Q: The target is a bacterial tRNA-specific adenosine deaminase: MQDAIFMRQALDQARNAWTLGEVPVGAVVVKDGEVIATGFNQPIGTHDPTAHAEIMALRAAASILGNYRLPGCELFVTLEPCVMCSGAMMHARLARVVFGAPDPKTGACGSVVNLFEQNQLNHHTQFIGGVLADECSALLKDFFAERRKAAKSIPSDSD

The starting minibinder is: MSRRRRFLRYLKRLIRRLKRLFKREKPVEAQSALQLATALYRKVRREGNSDDPEKYERRLKALRKALKELAKVGEEGRELYREFRREERRIKQ

A: All structures and outcomes here are computed, not measured.

Q: The first step is Leu36→Ile/Asp52→Ser in the binder. Is it predicted to retain less affinity than the starting design, our reference?

A: Yes, far less. Leu36, on the binder's second helix, rests against target Asn16, while loop residue Asp52 has no lasting contact. The variant has no reliable docking position, so neither replacement can be singled out.

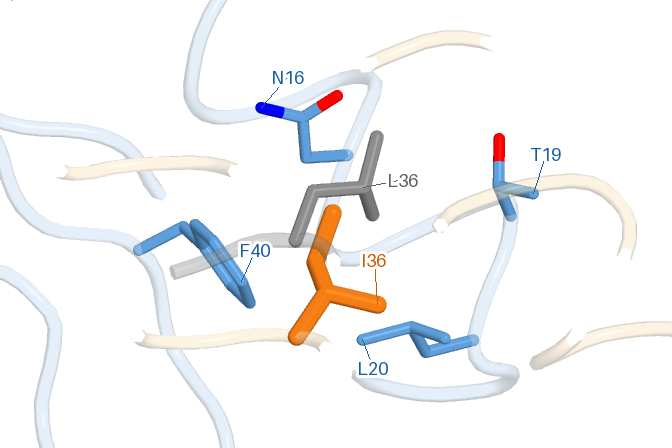
Leu36→Ile near target Asn16, Leu20 and Phe40, with the old side chain gray, the new one orange and target residues blue. Here and below, any dashes link polar atoms that lie close in one sampled model; a bond that most other predictions lack is treated as absent in the text.

Q: How does Arg42→Leu/Glu47→Asp affect the modelled bound state?

A: It is destabilised. On the second helix, Arg42 only grazes target Gln42, Gly45 and Thr46, and Glu47 makes no consistent contact. The variant's placement is uncertain, and such sparse contacts do not explain the loss.

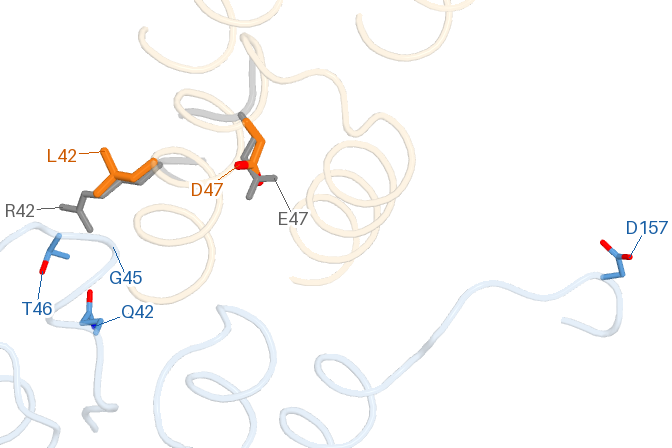
Arg42→Leu/Glu47→Asp with target Gln42, Gly45 and Thr46.

Q: What is the predicted verdict on Gln31→Asn/Arg46→Gln?

A: Neutral; binding is about flat, and the reference stays. Binder Gln31 lies against target Ala37 and hydrogen-bonds to the Thr38 backbone, while binder Arg46 bonds to target Gly45 and His47. Both shorter replacements merely brush the surface. A new hydrogen bond from binder Arg59 to the target Thr19 backbone may compensate.

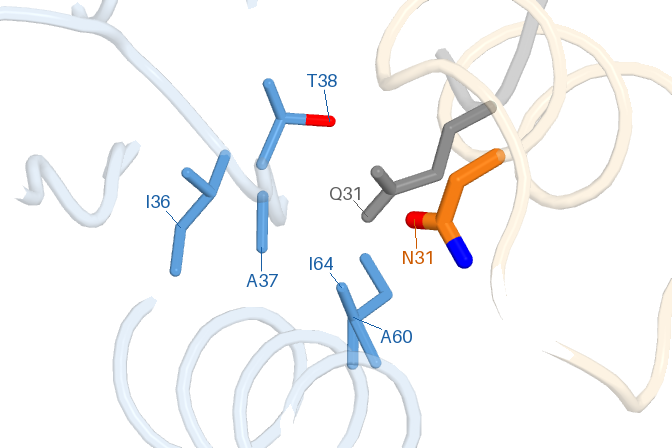
Gln31→Asn with target Ala37, Thr38, Ala60 and Ile64.

Q: Is Ser32→Tyr/Arg46→Leu predicted to bind worse than the reference?

A: Yes, much worse, with no dependable bound arrangement. Binder Ser32 hydrogen-bonds to target Gln13, and a bulky ring may not fit there. Leucine also cannot supply the side-chain hydrogen bonds of Arg46, so either replacement could be responsible.

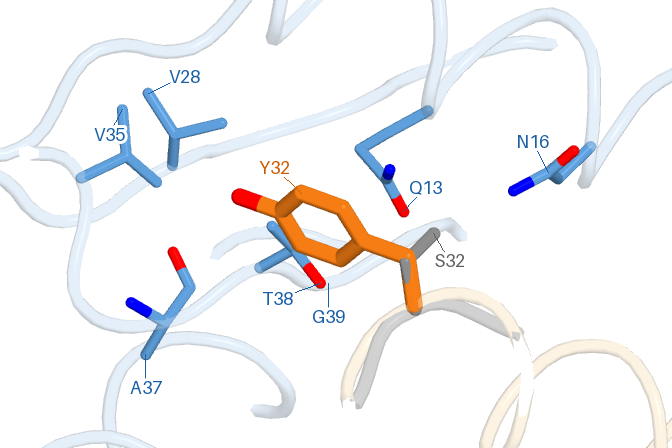
Ser32→Tyr, laid onto the earlier design's pose, with target Gln13, Asn16 and Thr38.

Q: Briefly, what is the expected effect of Arg42→Tyr/Lys55→Arg?

A: It is expected to diminish binding. Binder Arg42 is peripheral, and Lys55, on the third helix, only skims target Asp157. The variant cannot be placed reliably, leaving the cause unclear, though both weaker variants at position 42 remove its positive charge.

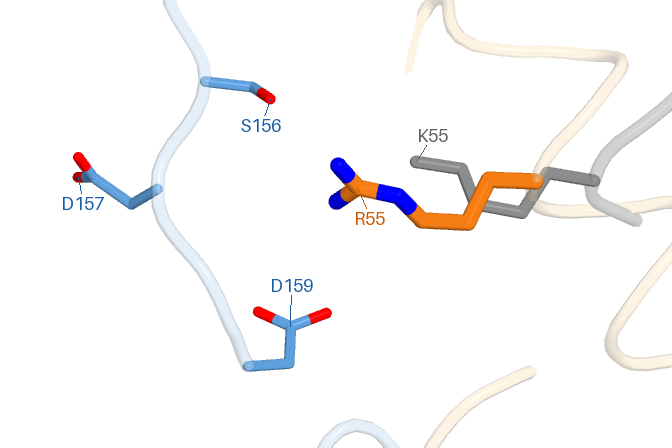
Lys55→Arg with target Ser156, Asp157 and Asp159.

Q: Does Ser32→Asn/Ala39→Gly retain less predicted affinity than the reference?

A: Yes, far less, and its docking is uncertain. Asparagine may not reproduce the bond from Ser32 to target Gln13. Glycine removes the methyl group that Ala39 sets against target Leu20 and Phe40, and tends to loosen helices.

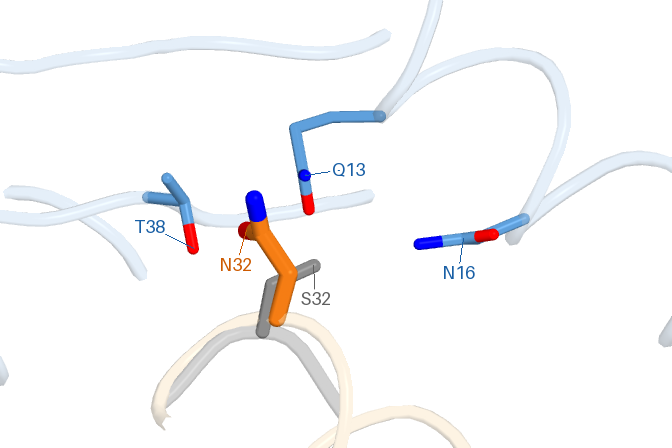
Ser32→Asn, laid onto the earlier design's pose, with target Gln13, Asn16 and Thr38.

Q: What does Leu36→Gln/Glu47→Asp do to the modelled bound state?

A: It is strongly destabilised, with no trustworthy placement. Glutamine puts a polar amide where binder Leu36 offers target Asn16 a nonpolar surface. That may be costly, but Glu47→Asp also appears in an earlier weakened variant.

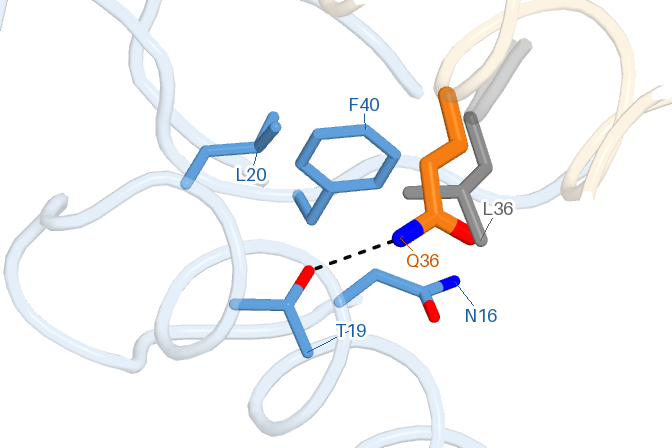
Leu36→Gln with target Asn16, Leu20 and Phe40.

Q: What verdict do the predictions give Gln31→Asp/Leu40→Ile?

A: Highly favourable; predicted binding rises sharply, and this becomes the reference. Binder Ile40 meets target Leu20 as leucine does, while Asp31 gives up the Thr38 backbone bond and just brushes Ala60. Binder Ser32 switches from target Gln13 to Thr38, and binder Arg42 and Arg58 settle against target Gly45 and Thr19, respectively. Binder Val28 loses target Val35, and Ala39 loses Leu20. The helices may seat better, but neither replacement is tested alone.

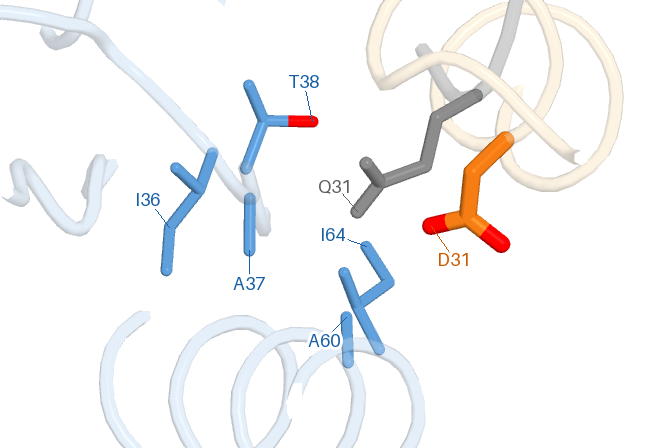
Gln31→Asp with target Ala37, Thr38, Ala60 and Ile64.

Q: Is Gln35→Arg/Ala62→Asn a worse binder than this reference in the predictions?

A: Yes, by a wide margin. Binder Arg35 keeps glutamine's bond to the target Thr38 backbone and adds one to its side chain, while Asn62, like alanine, only grazes target Thr19. However, binder Arg42 and Arg46 stop nestling against target Gly45 and His47. The larger side chains may disturb the overall fit.

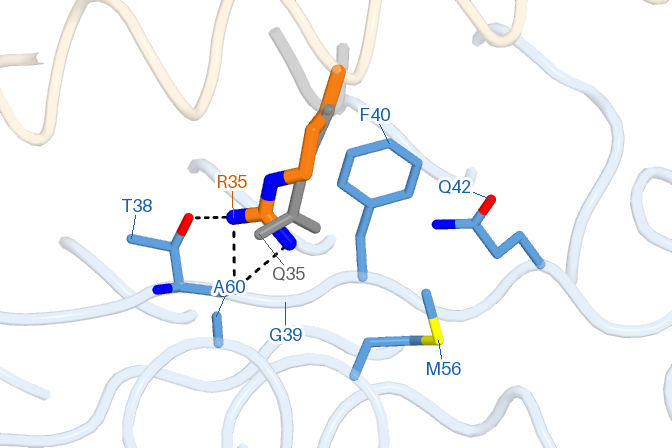
Gln35→Arg with target Thr38, Phe40 and Gln42.

Q: In short, what is expected of Arg46→Gln/Lys65→Tyr?

A: Greatly diminished binding is expected. Binder Gln46 keeps the bond to the target Gly45 backbone but loses His47. Uncharged Tyr65 forfeits lysine's salt bridge with target Asp12. Binder Arg58 also loses target Thr19 and Glu146, and Arg59 its Thr19 bond, though Val28 regains target Val35. Since Arg46→Gln appears in an earlier neutral pair, the third helix's lost contacts are the likelier cause.

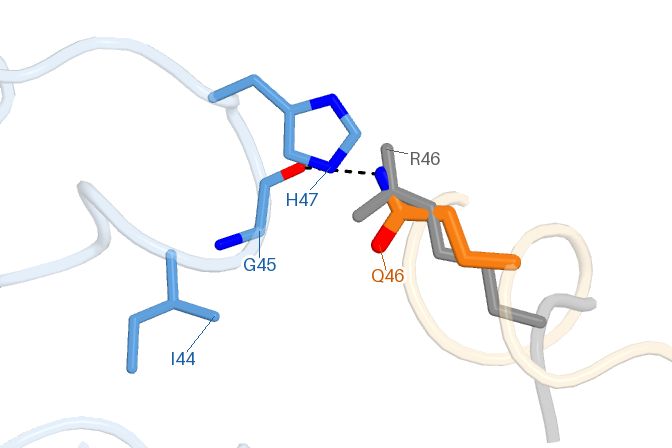
Arg46→Gln with target Ile44, Gly45 and His47.

Q: Does Arg42→Asp/Arg58→Tyr retain less computed affinity than the reference?

A: Yes, much less. Short, acidic Asp42 loses arginine's contact with target Gly45. Binder Tyr58 still meets target Thr19 but loses Trp18 and the Glu146 salt bridge. Binder Arg46 and Arg59 also lose packing against target His47 and Thr19. Both length and positive charge plausibly matter.

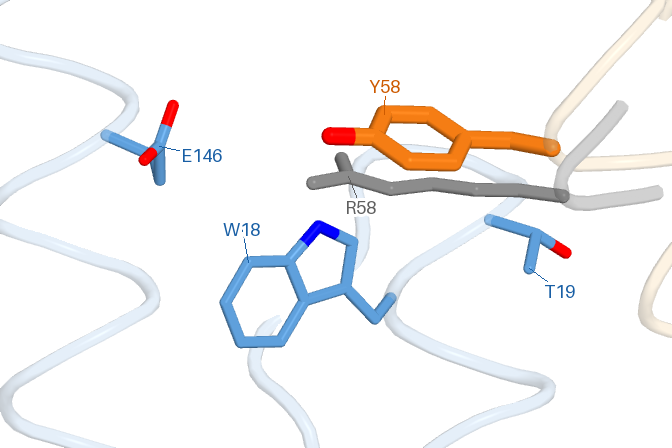
Arg58→Tyr with target Trp18, Thr19 and Glu146.

Q: How would you characterise the modelled bound state with Val28→Tyr/Leu36→Gln?

A: It is severely destabilised, and no docking is convincing. Binder Val28 sits against target strand residues Ile36 and Ala37, where tyrosine may be too large. Binder Leu36 covers target Asn16 and Phe40, and polar glutamine probably suits that aromatic ring poorly.

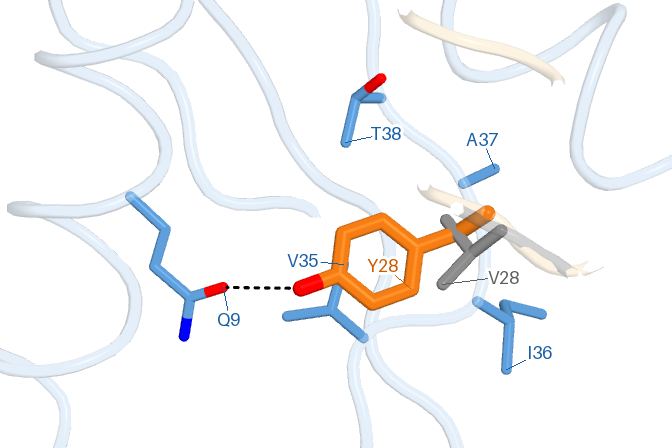
Val28→Tyr with target Val35, Ile36, Ala37 and Thr38.

Q: What is the predicted verdict for Pro27→Thr/Asp31→Gln?

A: Favourable; predicted binding goes up, making this the reference. Restored Gln31 reaches the target Thr38 backbone and lies against Ala60, probably helped by its length and hydrogen-donating amide. Binder Phe22 gains target Ile64, Val28 regains Val35, and Ser32 bonds to Gln13 again. Loop position 27 has no lasting contact either way, though removing proline could help indirectly.

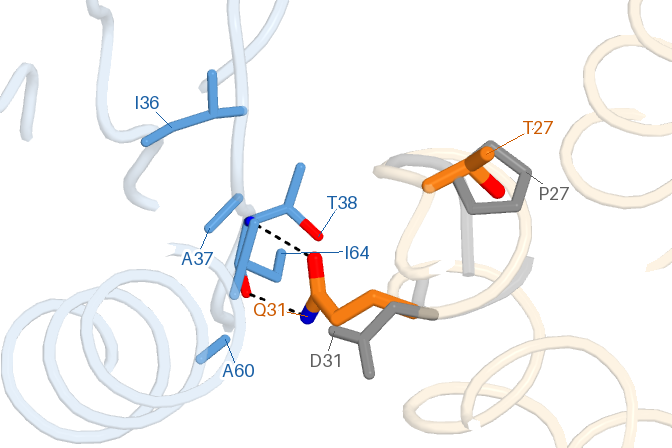
Pro27→Thr/Asp31→Gln with target Thr38, Ala60 and Ile64.

Q: Is Val28→Ile/Leu36→Met predicted to be worse than the reference?

A: Yes, far worse. Binder Ile28 trades target Ala37 for Thr38, while Met36 keeps target Asn16 and Phe40. Binder Ser32, Arg42 and Arg58 lose their contacts with target Gln13, Gly45 and Thr19, respectively. Even modest changes in shape may shift this helix.

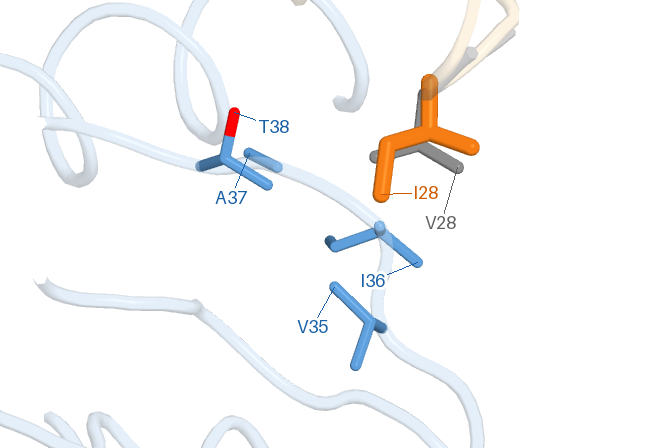
Val28→Ile with target Val35, Ile36, Ala37 and Thr38.

Q: What effect is expected from Phe22→Leu/Leu36→Ile?

A: Essentially none, so the reference stays. On the first helix, the smaller Leu22 loses target Ile64, which binder Lys26 picks up. Binder Ile36 keeps target Asn16 and Phe40. Binder Ser32 loses target Gln13, and Arg58 loses Thr19 and Glu146, without evident cost. Isoleucine at 36 can therefore be tolerated, despite the first step.

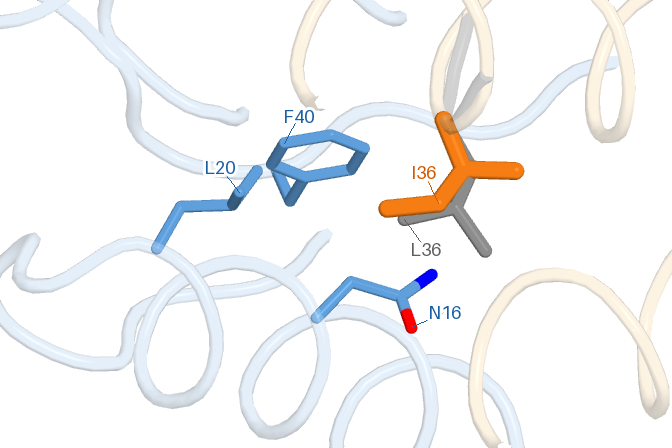
Leu36→Ile with target Asn16, Leu20 and Phe40.

Q: Which design is best overall?

A: The one carrying Pro27→Thr/Leu40→Ile, with Gln31 restored, is predicted to bind far better than the start, and its interface is modelled with confidence. Its sequence is: MSRRRRFLRYLKRLIRRLKRLFKREKTVEAQSALQLATAIYRKVRREGNSDDPEKYERRLKALRKALKELAKVGEEGRELYREFRREERRIKQ

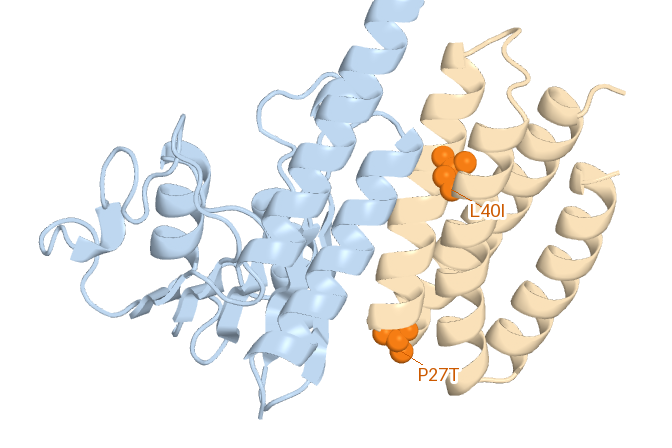
The final complex, target pale blue and binder pale orange, with side chains that differ from the start as orange spheres.

Q: What does this target want from a binder?

A: The predictions favour a closely fitted second helix, although paired replacements make individual preferences tentative. Its nonpolar contacts are Val28 on target Val35 to Ala37, leucine or possibly isoleucine at 36 on target Asn16 and Phe40, Ala39 on target Phe40, and Ile40 on target Leu20. Binder Gln31 and Gln35 offer amides to the target strand's backbone, and small Ser32 bonds to target Gln13 and Thr38.

Long, basic side chains are favoured around that core: binder Arg42 by target Gly45, Lys43 by Leu20, Arg58 and Arg59 by Thr19, and Arg58 and Lys65 paired with target Glu146 and Asp12, respectively. The predictions argue against extra bulk at binder positions 28, 32 and 35, glutamine at 36, glycine at 39, and removing the positive charge at 42, 58 or 65.